# Side-chain replacements in a minibinder against LolD

A protein surface that mixes oily side chains with charged and polar ones poses a chemical problem. Covering the oily parts releases water and tends to help binding, but covering a polar group is costly unless the binder offers it a new partner. The site considered here, on the bacterial lipoprotein-releasing system ATP-binding protein LolD, is such a mixture.

The target sequence is: MNKLLAAKNIQKSYKSGGKTIHILRGVNIELRKGESQAIIGASGAGKSTFLHLLGALDRPDEGTIILDGSDYQKMSEPELASLRNRRIGFIYQFHHLLPEFSALENVMIPGIIQGGAQIKSPSDLISYIWRIFRPTIKANLFADLRARAENLLAELGLAERTTHRPAKLSGGEQQRVALARALINNPDIVLADEPTGNLDLSTGDKVLEVILQNTVGKGKSLILVTHNPDLAARLGGIHLLKNGILQRQ

The starting design, a helical minibinder of 92 residues, is: PSREEIIILLALDYGGLTFREVRENREDVERVAKAISDAFDALTMPDEEAEEALENLAREIERAARNGNDRLANFGASILDYIPAKFFRLRQ

Here is the predicted structure of the unmutated complex.
């Protein structure tokens, strides 16, 4: 069985102004390993909400989500955080790159967090401050991560741009950096929320092709949320989210 | 989106926070995000001001840990660990 992700009877509501808004009303989706699927629908239909649930950023009110045999409902918050960091990549409409970081440094962020220190006491904090302000060799920290980030950027056509800050990159280049960031921890699935929505049509087409080549083209799975049916048509399957219900088209 | 909003999104996506945790601990999350944002501004400041910004980030990380927000504190510490004082001096 090659099923990677299964969501069954997913329900989600929010309280707003004293009223309950039922945004997802029993939605189902299955995604096989190496498969791509699109979710289309109107603005406010719940597409991003559903994607966040699939990405373990929030929990559904009811229903089950299982990623490669791991049932989110049976996992603690730390276990979900680890799963999210290691198994799931995220791409958004706006790249959300840190402007003070180079392309390379932005790509490294998920790996920096994965290997980061934990502070448990005031003495740890003091030691932390002294370590930062002492002459230490930071160039070799994360050397393996840096090499992986450089190789990934080169694969995405950005070998000559690794030291550039986002302001020096085109919109299409910025989104390819965001794709590299989503891929750095070698996830099984990439979740993309309107990943070309901030780009002109020709640039967006090129970025989508790069996304497909570096997700499904490499055996990873992809779920892409968009309002654009022409973009959705390039994926392996299309679902419409309307009135809290998800229907395969 | 502001730099602070980007930092909060990174905390969600990669730092182990959930939307519920952000909603329930908004003040701590915003204080840590702002301290990180201020530390990034410090990359272009003289060493004394950069040191003060990094010390303030360390204090906000410790406060988050004291308030039981361990994942938020660990996220902040991971970012702080990457920003060595030597980089600040080389940028001046």
């Amino acid at each position: 069985m090659n099923k990677l992700l299964a969501a069954k009877n997913i329900q989600k509501s929010y309280k707003s102004g004293g009223k309950t808004i039922h945004i997802l009303r029993g939605v189902n989706i299955e995604l096989r390993k190496g498969e791509s699927q699109a979710i289309i629908g109107a603005s406010g239909a719940g597409k991003s909400t559903f994607l966040h649930l699939l990405g373990a950023l929030d929990r559904p009110d009811e229903g089950t989500i299982i990623l490669d045999g791991s049932d989110y409902q049976k996992m603690s918050e730390p276990e979900l955080a680890s799963l999210r960091n290691r198994r799931i990549g995220f791409i958004y409409q706006f790249h959300h790159l840190l402007p003070e970081f180079s392309a390379l440094e932005n790509v490294m962020i998920p790996g920096i967090i994965q290997g980061g220190a934990q502070i448990k006491s005031p003495s740890d904090l003091i030691s932390y401050i002294w370590r930062i302000f002492r002459p230490t060799i930071k160039a070799n920290l994360f050397a393996d991560l840096r090499a992986r980030a450089e190789n990934l950027l080169a694969e995405l056509g950005l070998a000559e741009r690794t030291t550039h800050r986002p302001a020096k990159l085109s919109g299409g280049e910025q989104q390819r950096v965001a794709l590299a960031r989503a891929l750095i921890n070698n996830p099984d699935i990439v979740l993309a929320d309107e990943p070309t929505g901030n780009l002109d049509l020709s640039t967006g087409d090129k970025v989508l092709e790069v996304i497909l080549q570096n997700t499904v083209g490499k055996g990873k799975s992809l779920i892409l949320v968009t309002h654009n049916p022409d973009l959705a048509a390039r994926l392996g399957g299309i679902h419409l989210l309307k009135n809290g219900i998800l229907q395969r088209q | 989106p502001s730099r602070e909003e980007i930092i909060i999104l990174l905390a969600l996506d990669y730092g182990g926070l959930t939307f519920r945790e952000v909603r329930e601990n908004r003040e701590d999350v915003e204080r840590v995000a702002k301290a990180i944002s201020d530390a990034f501004d410090a990359l272009t400041m003289p060493d004394e001001e950069a040191e003060e910004a990094l010390e303030n980030l360390a204090r906000e990380i410790e406060r988050a840990a004291r308030n039981g927000n361990d994942r938020l504190a660990n996220f902040g510490a991971s970012i702080l660990d990457y920003i060595p004082a030597k980089f600040f001096r080389l940028r001046q």

All structures here are computed, and each change in binding is a prediction of interface quality, with nothing measured. Every design makes one replacement in the incumbent, the best sequence so far, and is compared with it.

1. D81L is favored by the calculation and becomes the incumbent. In the binder's fifth helix, the aspartate lies against target Y128 and forms a salt bridge with target K138. Leucine gives up the bridge and keeps the contact with the ring. A likely reading is that nonpolar surface is worth more here than a charge pair, whose members must shed water to meet.

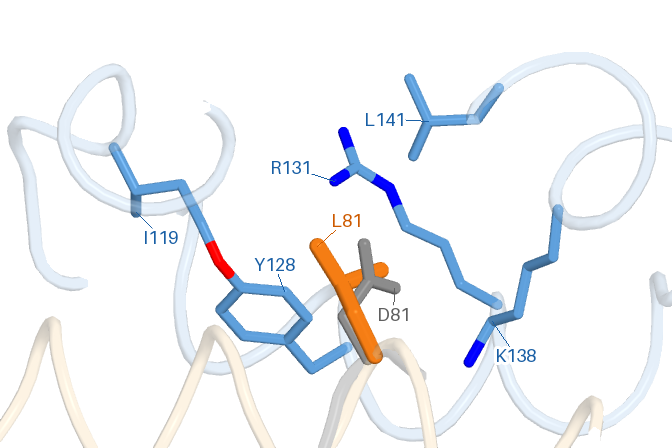
D81L with target Y128 and K138, showing the old side chain in gray, the new one in orange and target residues in blue. Each close-up shows one of several predicted models, with close polar atoms joined by dashes; the discussion ignores those that don't recur across predictions.

2. Y14L is disfavored, so the tyrosine stays. This first-helix residue rests on target P110 while its backbone hydrogen-bonds to target N85. Leucine touches target I109, P110 and I113, but the hydrogen bond disappears, and binder L10, F19 and Y82 lose their respective contacts with target I109, L57 and F142. The tyrosine may help seat the wider interface in a way that local packing cannot replace.

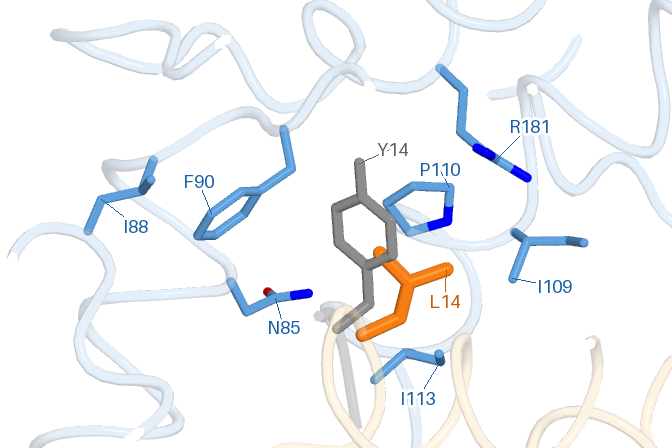
Y14L among target residues including N85, I109, P110 and I113.

3. The calculation strongly disfavors L10R, and it is dropped. The leucine, also in the first helix, nestles against target L98 and I109. With arginine there is no reliable placement of the binder, so its contacts are unknown. Pushing a long, charged side chain into this hydrophobic patch is the probable cause.

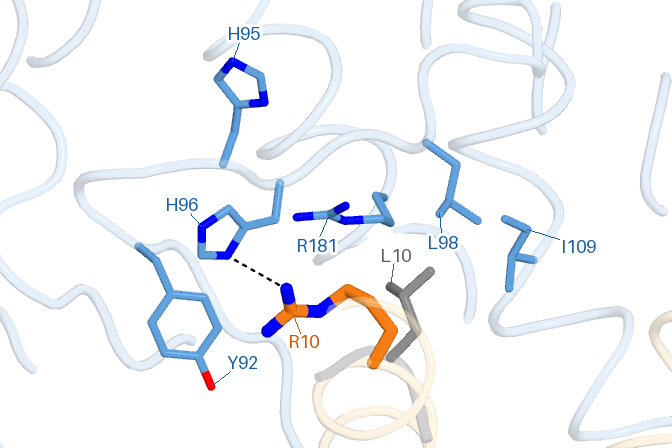
L10R with target L98, I109 and R181.

4. R20K leaves the prediction about level, and the incumbent stands. Neither arginine nor lysine makes a lasting contact with the target from this second-helix position, which fits the lack of response to a replacement that preserves charge. Elsewhere, binder F87 picks up target F133 without evident benefit.

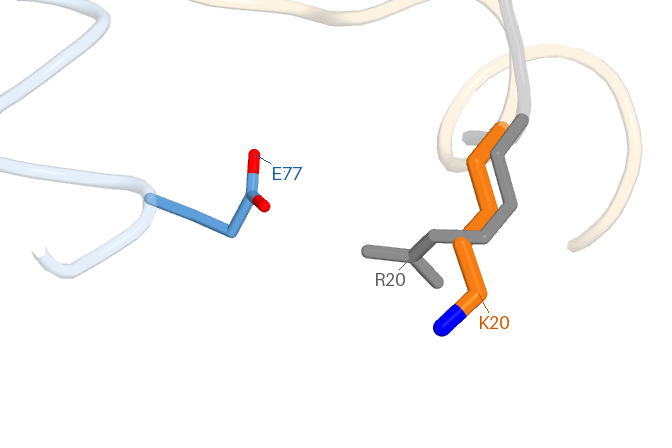
R20K shown with target E77.

5. F88L is neither favored nor disfavored, and is not kept. In the fifth helix, the phenylalanine leans on target I132 and F133, whereas leucine finds no consistent partner. The ring's contacts therefore seem to contribute little.

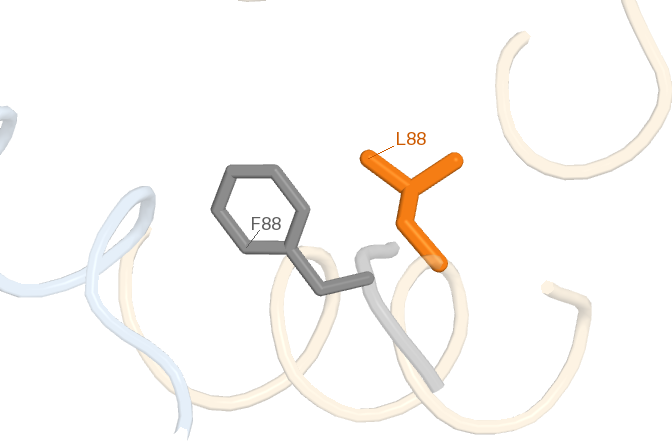
F88L, with the old binder laid onto the new pose and no target residue near enough to draw.

6. With D13E, the outcome is essentially unchanged, and aspartate remains. Both side chains reach from the first helix to target F90 and Y92, but only the shorter one hydrogen-bonds to Y92. Binder L81 meanwhile gains a contact with target F142, which might offset that loss.

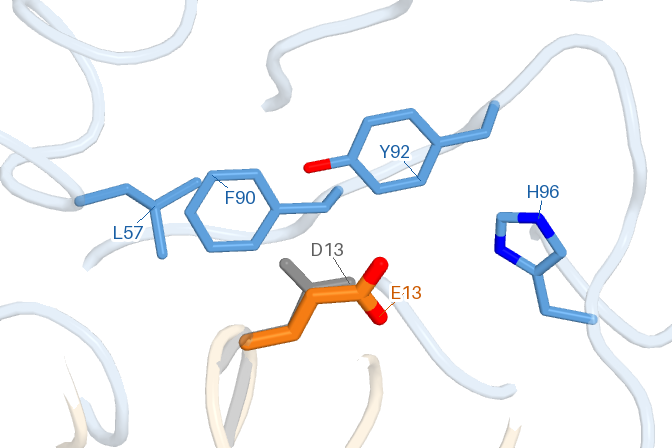
D13E beside target F90 and Y92.

7. R3E is heavily disfavored and goes no further. Near the start of the first helix, the arginine lies along target E100 and forms a salt bridge with it. The glutamate variant yields no trustworthy model of the complex. Reversing the charge presumably turns attraction into repulsion, at a target residue that already has the binder's acidic D41 nearby.

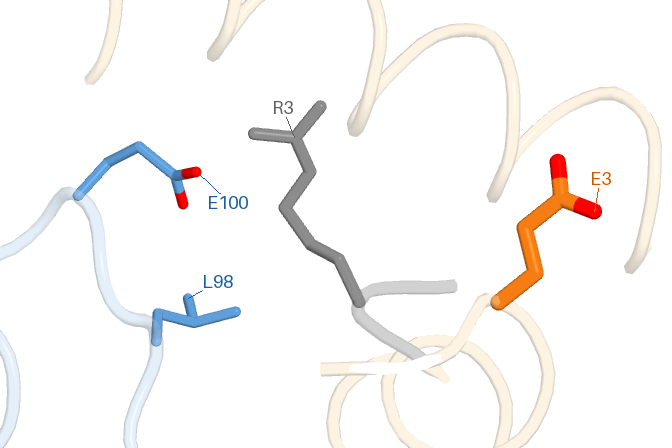
R3E, with the variant laid onto the earlier design's pose beside target L98 and E100.

8. The calculation favors F40I, which joins D81L in the incumbent. From the third helix, phenylalanine touches target L98, E100 and F101, and isoleucine retains only E100 and F101. Farther away, binder L81 gains target I132, while binder Y82 loses its hydrogen bond to target E105. A smaller hydrophobic residue may let the helices settle differently, but the contacts alone do not explain the gain.

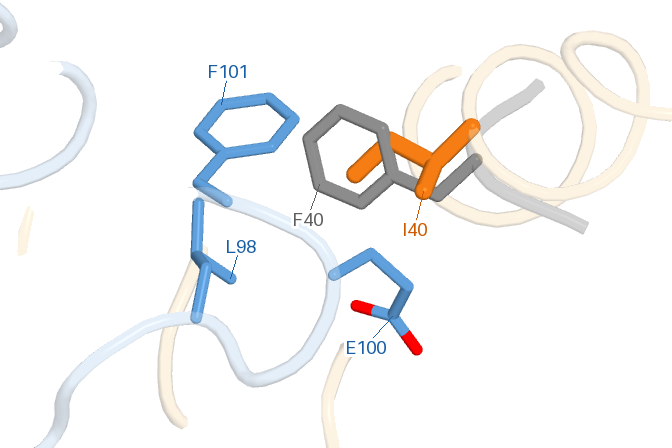
F40I facing target L98, E100 and F101.

9. G16D is disfavored by a wide margin, leaving glycine in place. In the loop after the first helix, the glycine backbone hydrogen-bonds to target R84. Aspartate loses this bond and only grazes target I113, and neighboring binder T18 comes away from target L57. New contacts from binder Y14 and Y82 do not compensate. An acid near an arginine can look attractive, but this loop probably needs glycine's small size or backbone freedom.

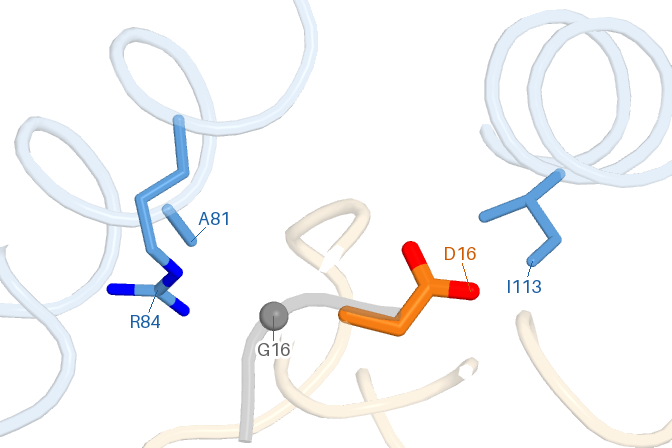
G16D with target A81, R84 and I113.

10. D13E, now made in the incumbent carrying F40I, is disfavored and set aside. Glutamate again loses the hydrogen bond to target Y92, and this time it also loses contact with target F90, with no gain elsewhere. Its extra methylene appears to fit less well, at a cost that depends on the rest of the interface. A replacement that is neutral in one background need not be neutral in another.

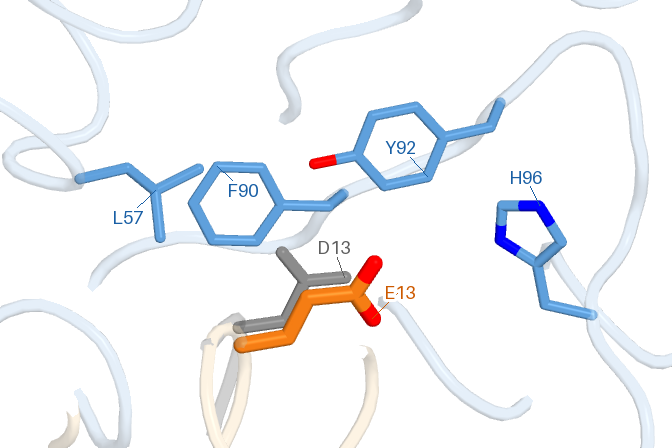
D13E with target L57, F90, Y92 and H96.

11. L9Q is favored and is carried forward. In the incumbent, this first-helix leucine touches only target H96. Glutamine keeps that contact, lies against target Y92 and hydrogen-bonds to it, while binder Y14 gains a hydrogen bond to the backbone of target F90. Tyrosine and histidine both carry polar atoms, so an amide plausibly suits them better than a purely hydrocarbon side chain.

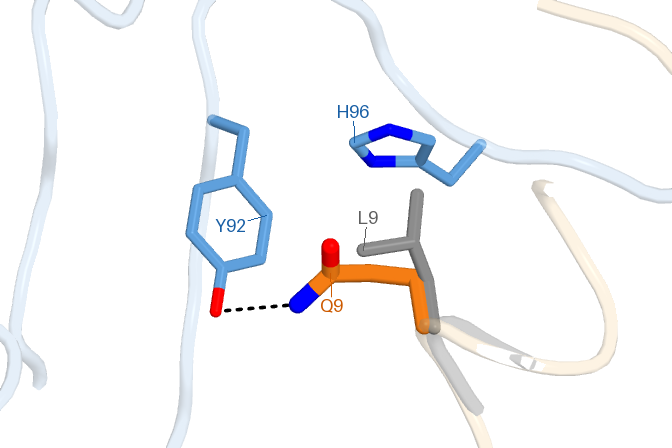
L9Q next to target Y92 and H96.

12. The calculation strongly favors P84V, and the incumbent takes it on. The proline sits within the fifth helix and has no stable target contact, whereas valine meets target I129. The surrounding packing shifts too: binder L54 gains target W130, binder E55 gains target I126, and binder L81 trades target I132 for F133. Proline lacks the backbone NH that a regular helix uses for hydrogen bonding. The benefit may thus come from a better helix, from added hydrophobic contact, or from both.

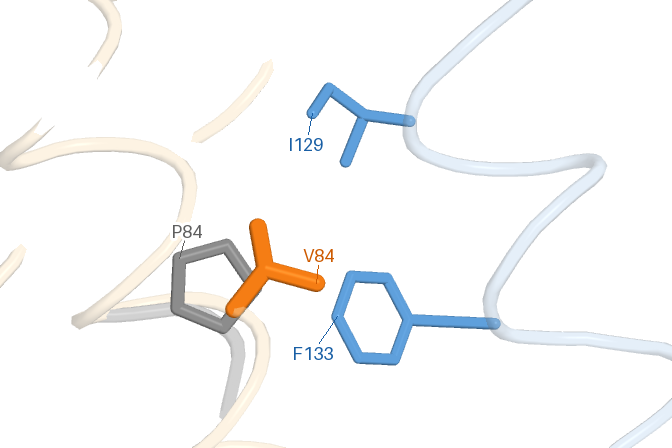
P84V with target I129 and F133.

13. F88R makes no appreciable difference and is not adopted. In the current incumbent, the phenylalanine sits against target W130 and I137. Arginine instead hydrogen-bonds to the backbone of target F133 and R134. The binder's fourth helix loses contacts with target W130 and I126 and gains others with F133, so one arrangement seems to be exchanged for another of similar worth.

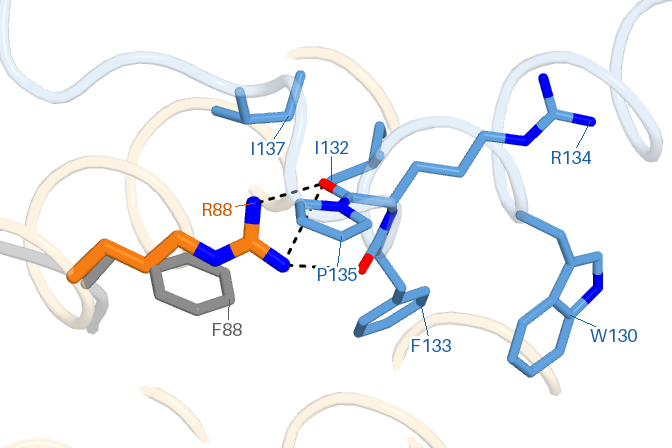
F88R among target W130, F133, R134 and I137.

14. For F88Y the result is a near tie, so phenylalanine is retained. Tyrosine keeps the contact with target I137, leaves W130, and both touches and hydrogen-bonds to target R134. Together with leucine and arginine, it suggests a tolerant position where an added hydrogen bond brings no net advantage.

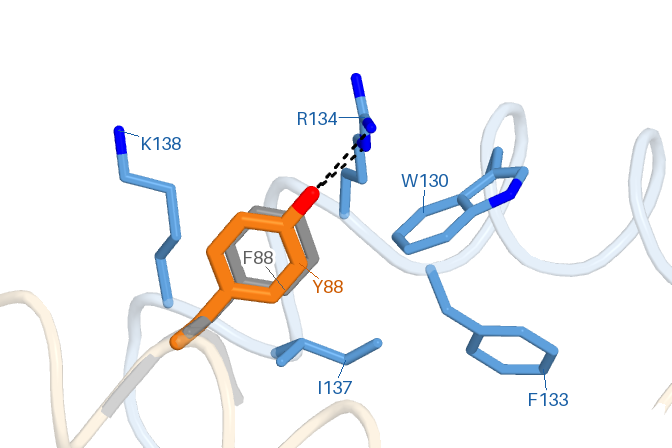
F88Y alongside target W130, R134 and I137.

The best design overall is L9Q+F40I+D81L+P84V, which the calculation strongly favors over the start and models with a confident interface. Its sequence is: PSREEIIIQLALDYGGLTFREVRENREDVERVAKAISDAIDALTMPDEEAEEALENLAREIERAARNGNDRLANFGASILLYIVAKFFRLRQ

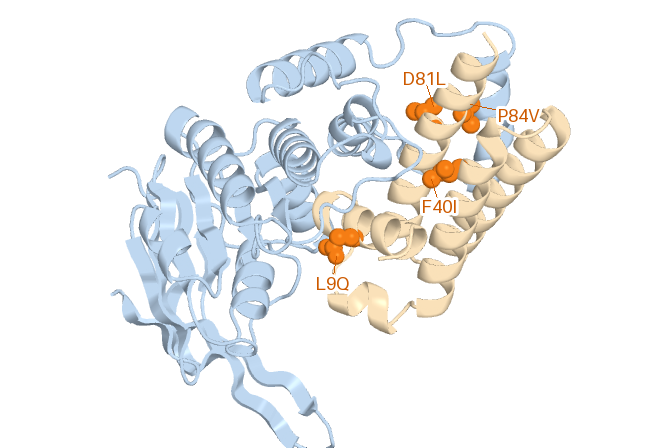
The whole final complex, with the target in pale blue, the binder in pale orange and the side chains that differ from the start as orange spheres.

Against this target, the predictions favor a first helix that matches its partners residue by residue. Binder R3 supplies a positive charge for target E100, and binder L10 a hydrophobic side chain for target L98 and I109. Binder Q9 and D13 offer hydrogen bonds to target Y92, while binder Y14 combines packing with hydrogen bonds to target N85 and F90. In the following loop, glycine is preferred at position 16, where the backbone meets target R84.

Elsewhere, the predictions favor aliphatic side chains: binder I40 against target F101, and binder L81 and V84 against the patch formed by target I129, F133 and F142. Binder F19 and Y82 also sit in the modelled interface, though no replacement tests them. Binder positions 20 and 88 accept the replacements tried without benefit.

For predicted binding, the main things to avoid in the binder are an acid at position 3, arginine at 10, aspartate at 16 and proline at 84. Leucine at 14 carries a smaller penalty, and lengthening the acid at 13 is neutral at best.